# Side-chain changes in a minibinder against a putative Hyphomicrobium chaperone

The target is a putative chaperone protein from Hyphomicrobium, or possibly one domain of it.

Target sequence: MILLAFDTCFDGCSVCVAEQQGDRLRVLSSAMERFETGHAARLVPMIGEAVQQAGIDFNVIGHIAVTTGPGTFTGTRIGIAAARAIALATDARTTGISSLAVMAEVARREIDARTLAVVVDARRGEVYAQLFDAEHGAESASPPQLLSVADAAELGGSHPVVFVGSAAEQIAATATEHGRDARAALPDLLPDAVALAHVAVGVAPSDAPLLPFYLRPPDARPQEGKTIARV

Starting binder sequence: DEEEEEKKKAKKGLKKVEKSEGENKNVLYQTILFYFAFVGLKEEVEELEDDDDDDDDDDDDDDDLEELKKEVKELEEVILKIYQ

Predicted starting complex, target first:
Amino acid sequence: MILLAFDTCFDGCSVCVAEQQGDRLRVLSSAMERFETGHAARLVPMIGEAVQQAGIDFNVIGHIAVTTGPGTFTGTRIGIAAARAIALATDARTTGISSLAVMAEVARREIDARTLAVVVDARRGEVYAQLFDAEHGAESASPPQLLSVADAAELGGSHPVVFVGSAAEQIAATATEHGRDARAALPDLLPDAVALAHVAVGVAPSDAPLLPFYLRPPDARPQEGKTIARV
Amino acid sequence: DEEEEEKKKAKKGLKKVEKSEGENKNVLYQTILFYFAFVGLKEEVEELEDDDDDDDDDDDDDDDLEELKKEVKELEEVILKIYQ
């Protein structure tokens, strides 16, 4: 089965086309570009290029994986709109994955730490945060949260911790001031569509509607039950 | 109902593209994808504008919606450039 995976939640765009067989994955093509704006104008050509490089037709795509947030308001919606459009055109099933879970998958491959915390700047002195424990493998030790800098610095209790993501240096510095064994790594970490594909093969596709995941209410106020699920 | 009709349009467009060959087929798929992503984002902008009564304001609300409008406009320009 052909899996198409992509992310647009933060400062970049990533695409992967892979062959899925059970929980086994073979990457056929991938691309990643870093930029702050212009996600809509880049994502669709990048998908087309990845499909062409993989040597497949769009109509054989049976599974679509997309990050649903947390992320920027605009970036999250662009990825979901593209996933919905492709699913509508192909009858492919969709899987929505947390951007923080994908980032943890990337970080776990590069960092050997018992306690890993993904922390991403969420403006207004807050961070998107999620704690992961090596004893649970790739599974999250906590749900994703919107935390103050002070509260994020307490993640993991008394354990040594590695913070990763755009807020990692700030949160690690705060944790160290409080006497913790803490360090920062991977300050430029973004979700990666190859990592997204690997996470997605472990998740059954769903008929559930594909919705943005917001830890902070969007600045615009949508009607309840239409487009946005809140934590 | 509108989603059902867009699904029919998407499938009809893809059926026509399947009869095409080579590099033109990929260009047509990209065009259909751009069009349906544009429609989805435009509908979302319209829903947010209809529900926005400004009774609460926080200037950040306007910045996010305005950025989404800009992305929708940029996507439209890409679509028009393909058809020049």

All structures here are computed, and every verdict on binding rests on a predicted score for the interface, not on a measurement.

## The middle of the binder's second helix

The first round makes the mutation Leu33Ile in the binder's second helix, where leucine rests against the target's Phe58 and Ile86. The modelled interface improves, and this design becomes the running best. Isoleucine keeps those partners and adds the target's Val44, while the binder's Tyr29 gains the target's Asn59 and Ala89, and its Phe36 gains Leu88. Branching closer to the backbone may fit this hydrophobic patch better and help seat the neighbouring side chains.

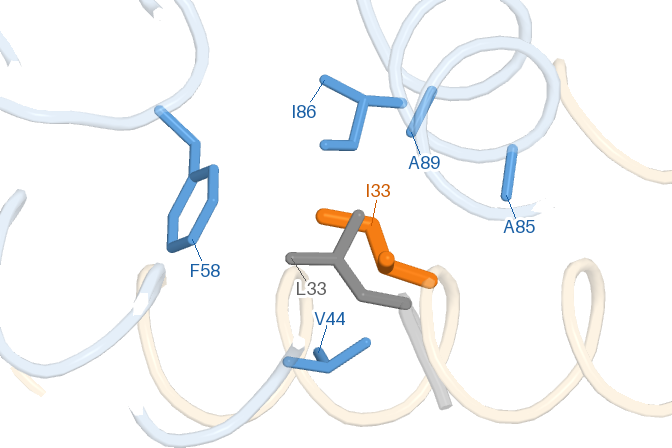
Leu33Ile among the target's Val44, Phe58 and Ile86, with the old side chain gray, the new one orange and target residues blue. Dashes in these pictures mark polar contacts in a single prediction; the text follows the consensus of the predictions, so the two can differ.

Round 2 tests Phe34Tyr+Leu41Phe. The binder's Phe34 lies on the target's Val44 and Pro45, and its Leu41 on Arg77, Ile78 and Ala81. The pair is predicted to diminish binding sharply and is discarded. The model cannot place the binder with confidence, so there are no new contacts to interpret. A ring may crowd position 41, or a hydroxyl may be unwelcome at 34, but the effects cannot be separated.

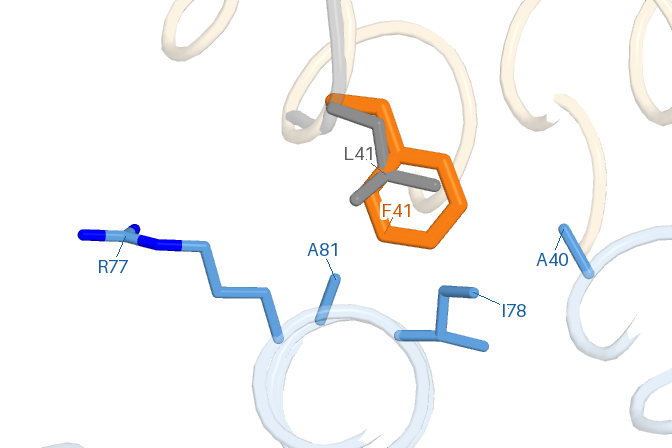
Leu41Phe with the target's Ala40, Arg77, Ile78 and Ala81.

The same binder residues, with the same target partners, change in round 3 through Phe34His+Leu41Ile. By the score, the result is far inferior to the running best. His34 retains the target's Val44 but not Pro45, and Ile41 retains Ile78 and Ala81 but not Arg77. The binder's Asn26 also loses its hydrogen bonds to the backbone of the target's Ile56 and Phe58. A polar ring at 34 or a differently branched chain at 41 could have shifted the helix, and neither can be singled out.

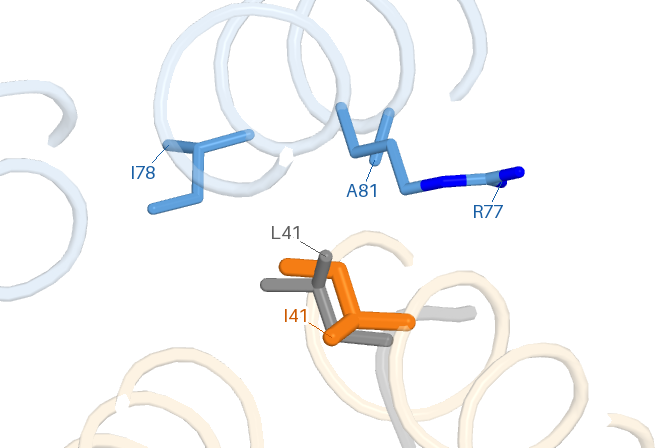
Leu41Ile beside the target's Arg77, Ile78 and Ala81.

Round 4 introduces Lys7Glu+Gly40Ile. Lys7, in the binder's first helix, only grazes the target's Leu88, and Gly40, in the second, has no lasting contact. This design is more likely to bind, by the model, and both mutations are carried forward. Glu7 makes no persistent contact, whereas Ile40 settles on the target's Ala81, Arg84 and Ala85. Filling the space over these small alanines is a plausible explanation, as is removing a flexible glycine from a helix, though neither mutation is tested alone.

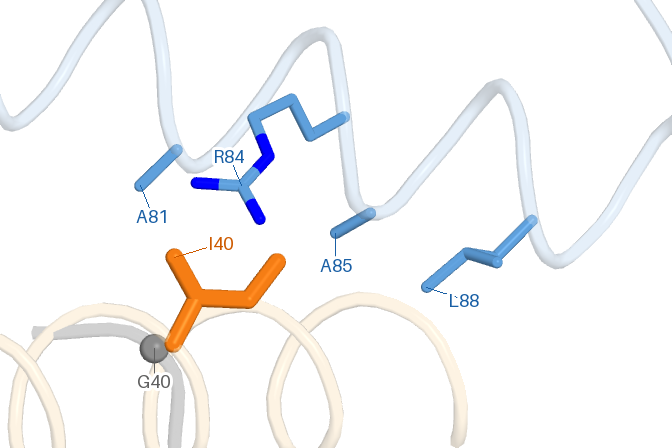
Gly40Ile with the target's Ala81, Arg84, Ala85 and Leu88.

In round 5, Leu41Met replaces a binder leucine that now sits on the target's Ile78 and Ala81. The modelled interface deteriorates severely, and leucine stays. Methionine touches the same residues, yet in the binder's third helix Glu71 loses its packing against the target's Thr74, and Leu75 loses Ala40. Leucine's particular shape may let both helices lie against the target together. That reading also fits the rounds with phenylalanine and isoleucine here, although only methionine is tried in isolation.

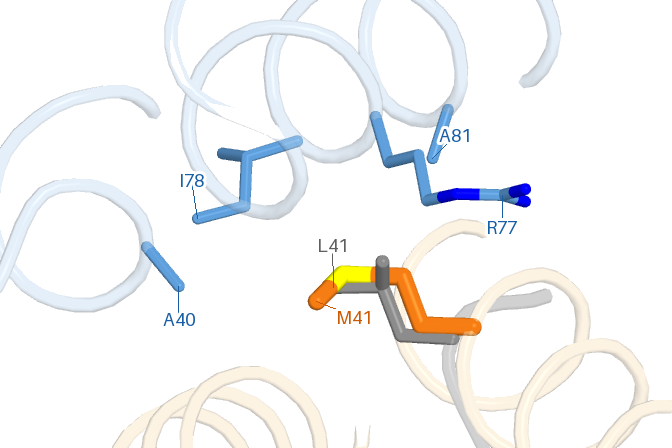
Leu41Met near the target's Ala40, Arg77, Ile78 and Ala81.

Round 6 makes Ala37Thr, at a binder position that just brushes the target's Ala81 and Ala85. The mutation is predicted to boost binding and joins the running best. Threonine packs against the target's Ala81 and Ala82, suggesting that a slightly larger side chain closes a gap left by alanine. No hydrogen bond to the target appears, so the benefit probably comes from shape.

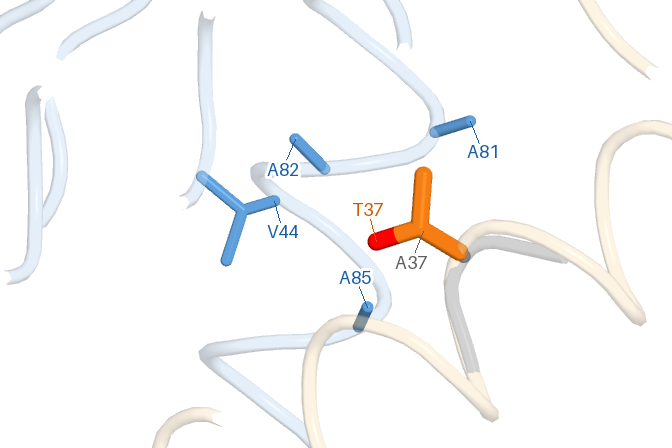
Ala37Thr among the target's Val44, Ala81, Ala82 and Ala85.

## Acidic residues of the third helix

Asp61Glu, in round 7, lengthens a residue early in the binder's third helix that has no stable target contact in the running best. The score is essentially unchanged, and the mutation is not kept. Glutamate just reaches the target's Asp219, and a faint contact between like charges presumably offers little.

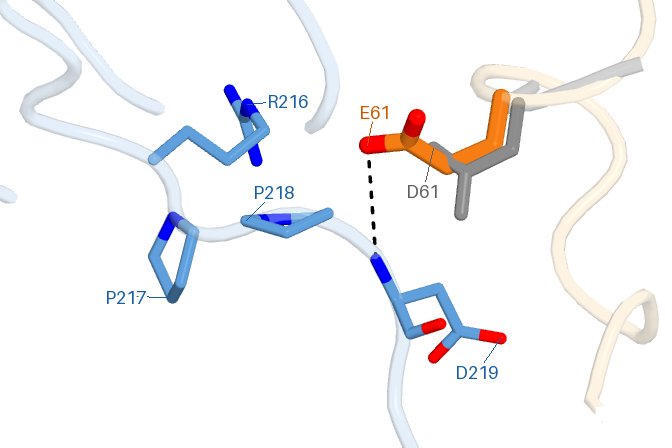
Asp61Glu beside the target's stretch from Arg216 to Asp219.

Round 8 shortens an acidic side chain with Glu67Asp, where the binder's glutamate leans on the target's Thr74. Predicted binding holds level, so Glu67 remains. Aspartate hardly reaches that threonine. Elsewhere, the binder's Asp51 meets the target's Arg221, and the binder's Glu44 loses a salt bridge to the target's Arg84. These shifts may cancel, or each may simply matter little.

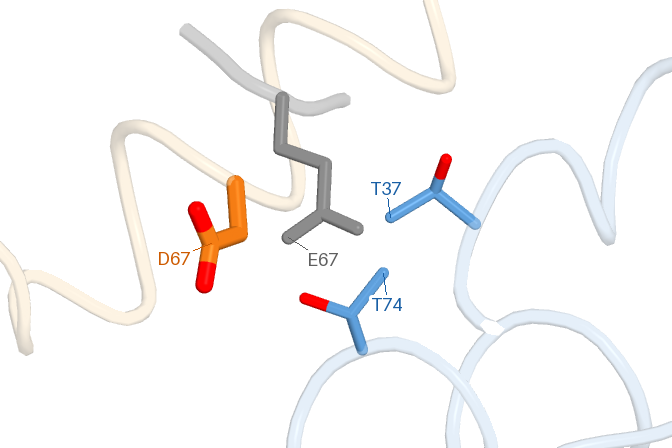
Glu67Asp with the target's Thr37 and Thr74.

Round 9 combines the two as Asp61Glu+Glu67Asp, again replacing an aspartate free of the target and a glutamate on the target's Thr74. The design is about as likely to bind as the running best, by the model, and is set aside. The binder's Glu61 now lies against the target's Asp219, while its Asp67 only skims Thr74. Alone or together, these positions seem indifferent to the length of their acid.

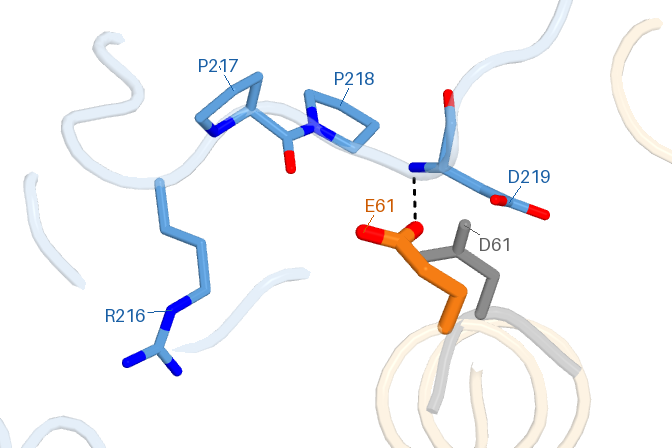
Asp61Glu, from the paired mutation, near the target's Arg216, Pro217, Pro218 and Asp219.

Glu77Lys, in round 10, reverses the charge of a binder residue with no regular target partner. The modelled interface neither improves nor deteriorates appreciably, and glutamate is retained. Lysine also stays clear of the target, which probably explains the result. A backbone hydrogen bond appears between the binder's Asp64 and the target's Thr74, without evident benefit.

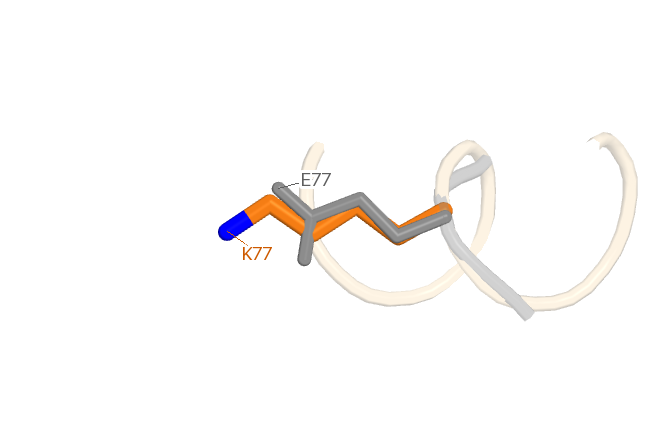
Glu77Lys, with no target residue close enough to be drawn.

## Packing along the second and third helices

Round 11 makes Phe36Gln in the binder's second helix, where the ring covers the target's Ala85 and Leu88. The score hardly moves, and Phe36 is kept. Glutamine holds on to the target's Ala85 but gives up Leu88. The ring therefore seems dispensable, perhaps because it lies at the rim of the hydrophobic patch, where a polar group can still reach water.

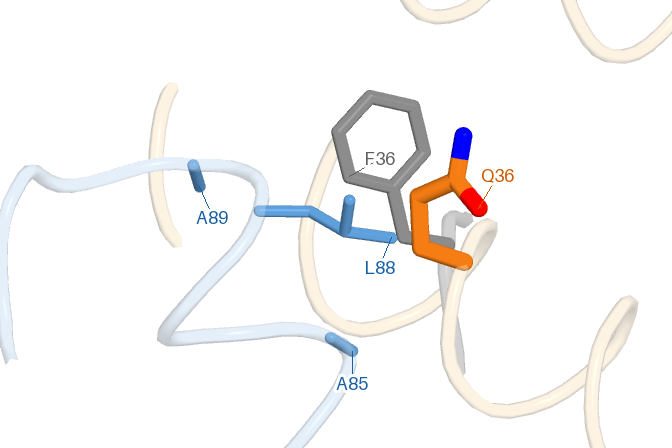
Phe36Gln with the target's Ala85, Leu88 and Ala89.

Round 12 applies Ile33Leu+Asp64Leu. The binder's Ile33 contacts the target's Val44, Phe58 and Ile86, and its Asp64 rests on Phe73. The design is much less likely to bind, by the model, and both mutations are dropped. Leu33 keeps the target's Val44 and Ile86, adds Ile47 and Ala85, and loses Phe58, while Leu64 stays on Phe73. The reversal at 33 probably contributes, given round 1, but the share due to position 64 is unknown.

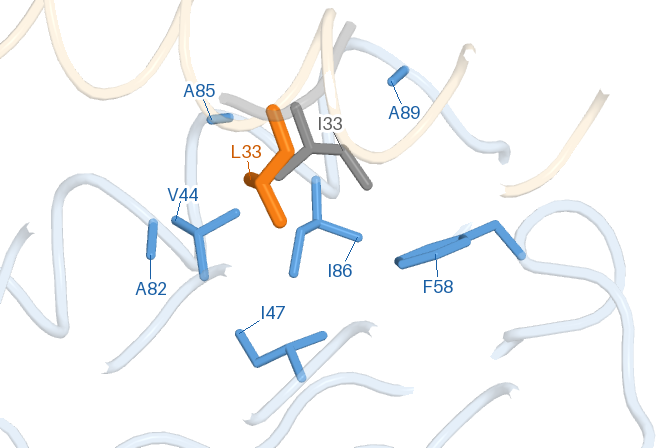
Ile33Leu among the target's Val44, Ile47, Phe58, Ala85 and Ile86.

In round 13, Gln30Ile replaces a binder glutamine in light contact with the target's Val44, Pro45, Gly48 and Phe58. Predicted binding is much the same, and the running best stands. Isoleucine sits more firmly on the target's Val44, Gly48 and Phe58. The contacts do not explain why this added hydrophobic packing brings no gain.

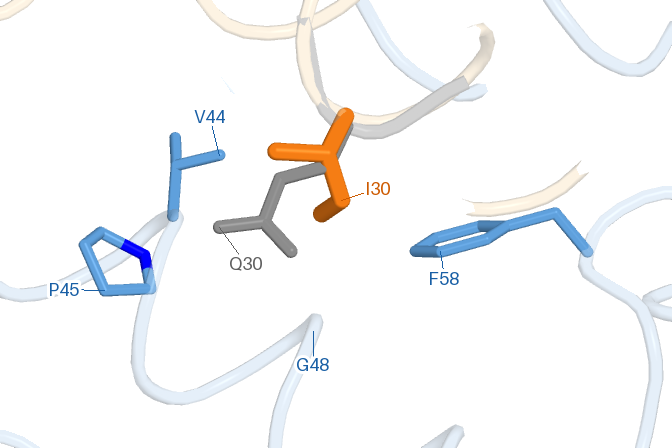
Gln30Ile with the target's Val44, Pro45, Gly48 and Phe58.

Round 14 tests Leu65Tyr+Leu68Asn in the binder's third helix. Leu65 has no consistent target contact, while Leu68 lies against the target's Phe73 and makes a backbone hydrogen bond to Thr74. The modelled interface deteriorates drastically, and the leucines stay. No reliable arrangement of the complex emerges. A short polar asparagine would cover the target's aromatic ring poorly, which makes position 68 the likelier cause, but tyrosine at 65 could also disturb the binder's fold.

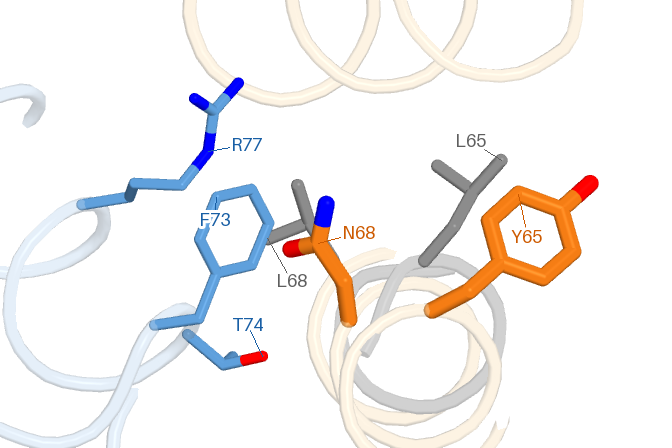
Leu68Asn and Leu65Tyr near the target's Phe73, Thr74 and Arg77.

## The acidic loop and the helices on either side

Asp58Tyr, in round 15, alters the loop between the binder's second and third helices, where aspartate makes glancing contact with the target's Arg124 and Arg216. The variant is on a par with the running best by the score and is not adopted. Tyrosine finds no lasting partner, so the original contacts were probably worth little.

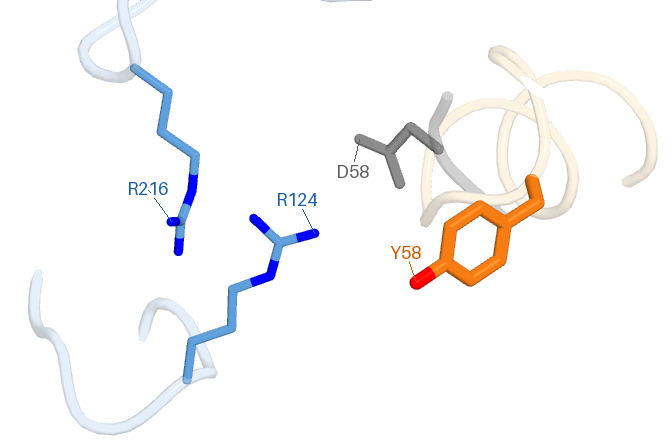
Asp58Tyr with the target's Arg124 and Arg216.

Round 16 makes Asp60Leu at the start of the binder's third helix, where aspartate forms a salt bridge with the target's Arg124. The mutation is predicted neither to boost nor to diminish binding noticeably, and it is left out. Leucine rests against the same arginine. Nonpolar packing may compensate for the lost charge pair, or the salt bridge may be too exposed to water to count for much.

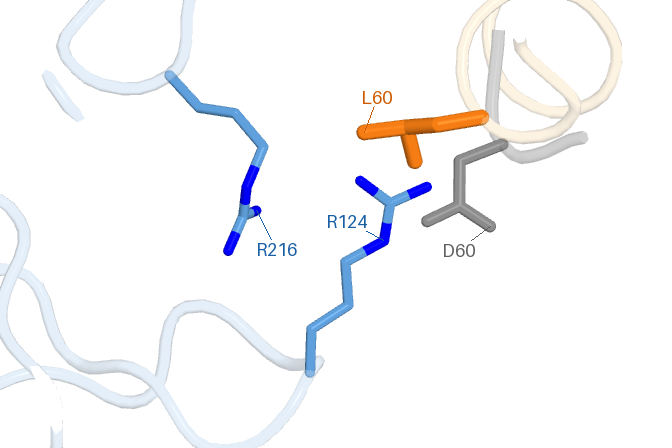
Asp60Leu beside the target's Arg124 and Arg216.

In round 17, Glu74Asp shortens a residue of the binder's third helix that lightly touches the target's Gly38 and Ala41. The modelled interface is comparable, so Glu74 stays. Aspartate falls out of contact, and the binder's Glu44 again loses its salt bridge to the target's Arg84. Neither interaction appears important.

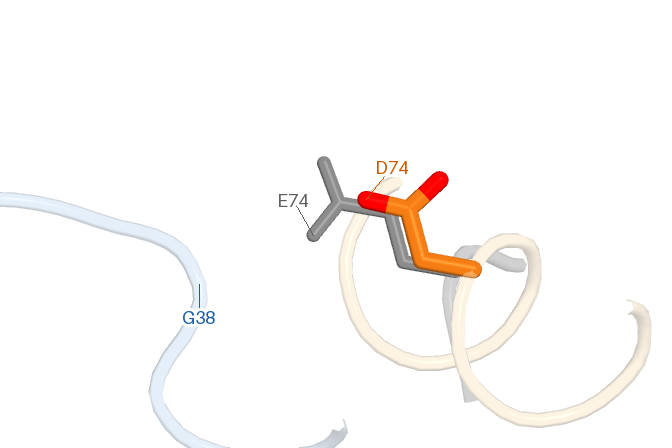
Glu74Asp near the target's Gly38.

Round 18 makes Phe34Leu in the binder's second helix, replacing the ring that lies on the target's Val44 and Pro45. The design is superior by the score and becomes the running best. Leucine contacts only the target's Val44, and the neighbouring binder residue Ile33 now reaches the target's Ala89. A smaller nonpolar side chain may let the helix settle more closely. Tyrosine and histidine, both rings with polar groups, would not offer this, although each was tried only alongside a mutation at 41.

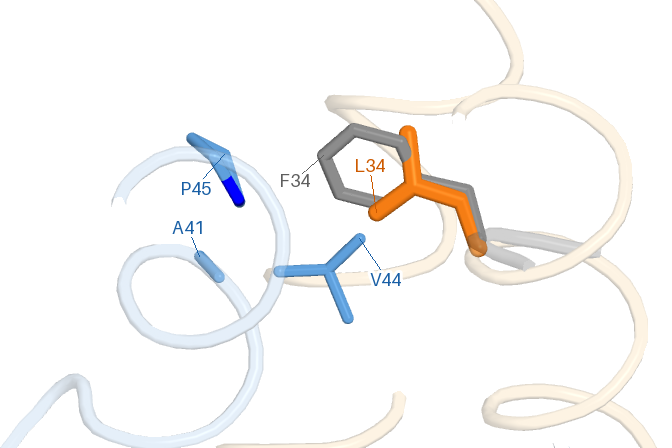
Phe34Leu with the target's Ala41, Val44 and Pro45.

## The interface as a whole

The best design overall is that of round 18, carrying Lys7Glu+Leu33Ile+Phe34Leu+Ala37Thr+Gly40Ile. It is far superior to the starting design by the score, and its interface is predicted with confidence.

Final binder sequence: DEEEEEEKKAKKGLKKVEKSEGENKNVLYQTIILYFTFVILKEEVEELEDDDDDDDDDDDDDDDLEELKKEVKELEEVILKIYQ

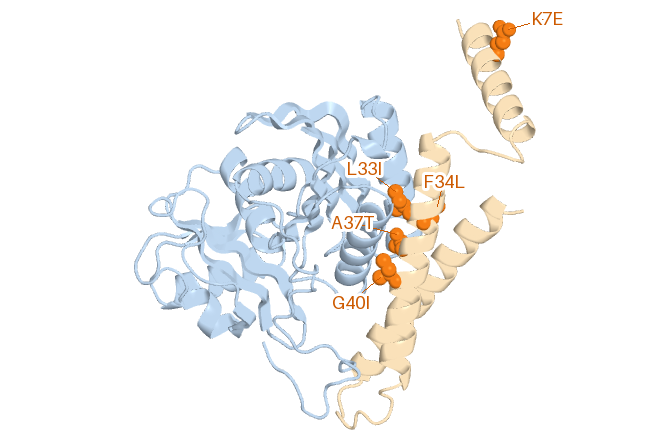
The whole final complex, with the target pale blue, the binder pale orange and the side chains that differ from the start shown as orange spheres.

The predictions favor a binder whose second helix presents closely fitted, mostly aliphatic side chains to the target's hydrophobic helical surface. At binder position 33 they favor isoleucine, against the target's Val44, Phe58, Ile86 and Ala89, and at 34 leucine, against Val44. Over the target's alanines, they favor threonine at binder position 37 and probably isoleucine at 40. Binder position 41 appears to need leucine, against the target's Arg77, Ile78 and Ala81.

In the third helix, the predictions support keeping the binder's Leu68 on the target's Phe73, though the evidence comes from a paired mutation. Other contacts are present but untested. The binder's Asn26 and Glu71 hydrogen-bond to the target's backbone, its Glu44 pairs with the target's Arg77, and its Tyr29, Leu48, Leu75 and Val78 extend the packing.

The substitutions tried at binder positions 30, 36, 58, 60, 61, 67, 74 and 77 make little predicted difference. The changes to avoid, by the model, are replacing Leu41, even with another hydrophobic residue, and, less certainly, placing a ring with polar groups at 34, returning to leucine at 33 or making 68 polar. Against this target, the predictions favor the fit of the central side chains over added bulk or adjustments to peripheral charge.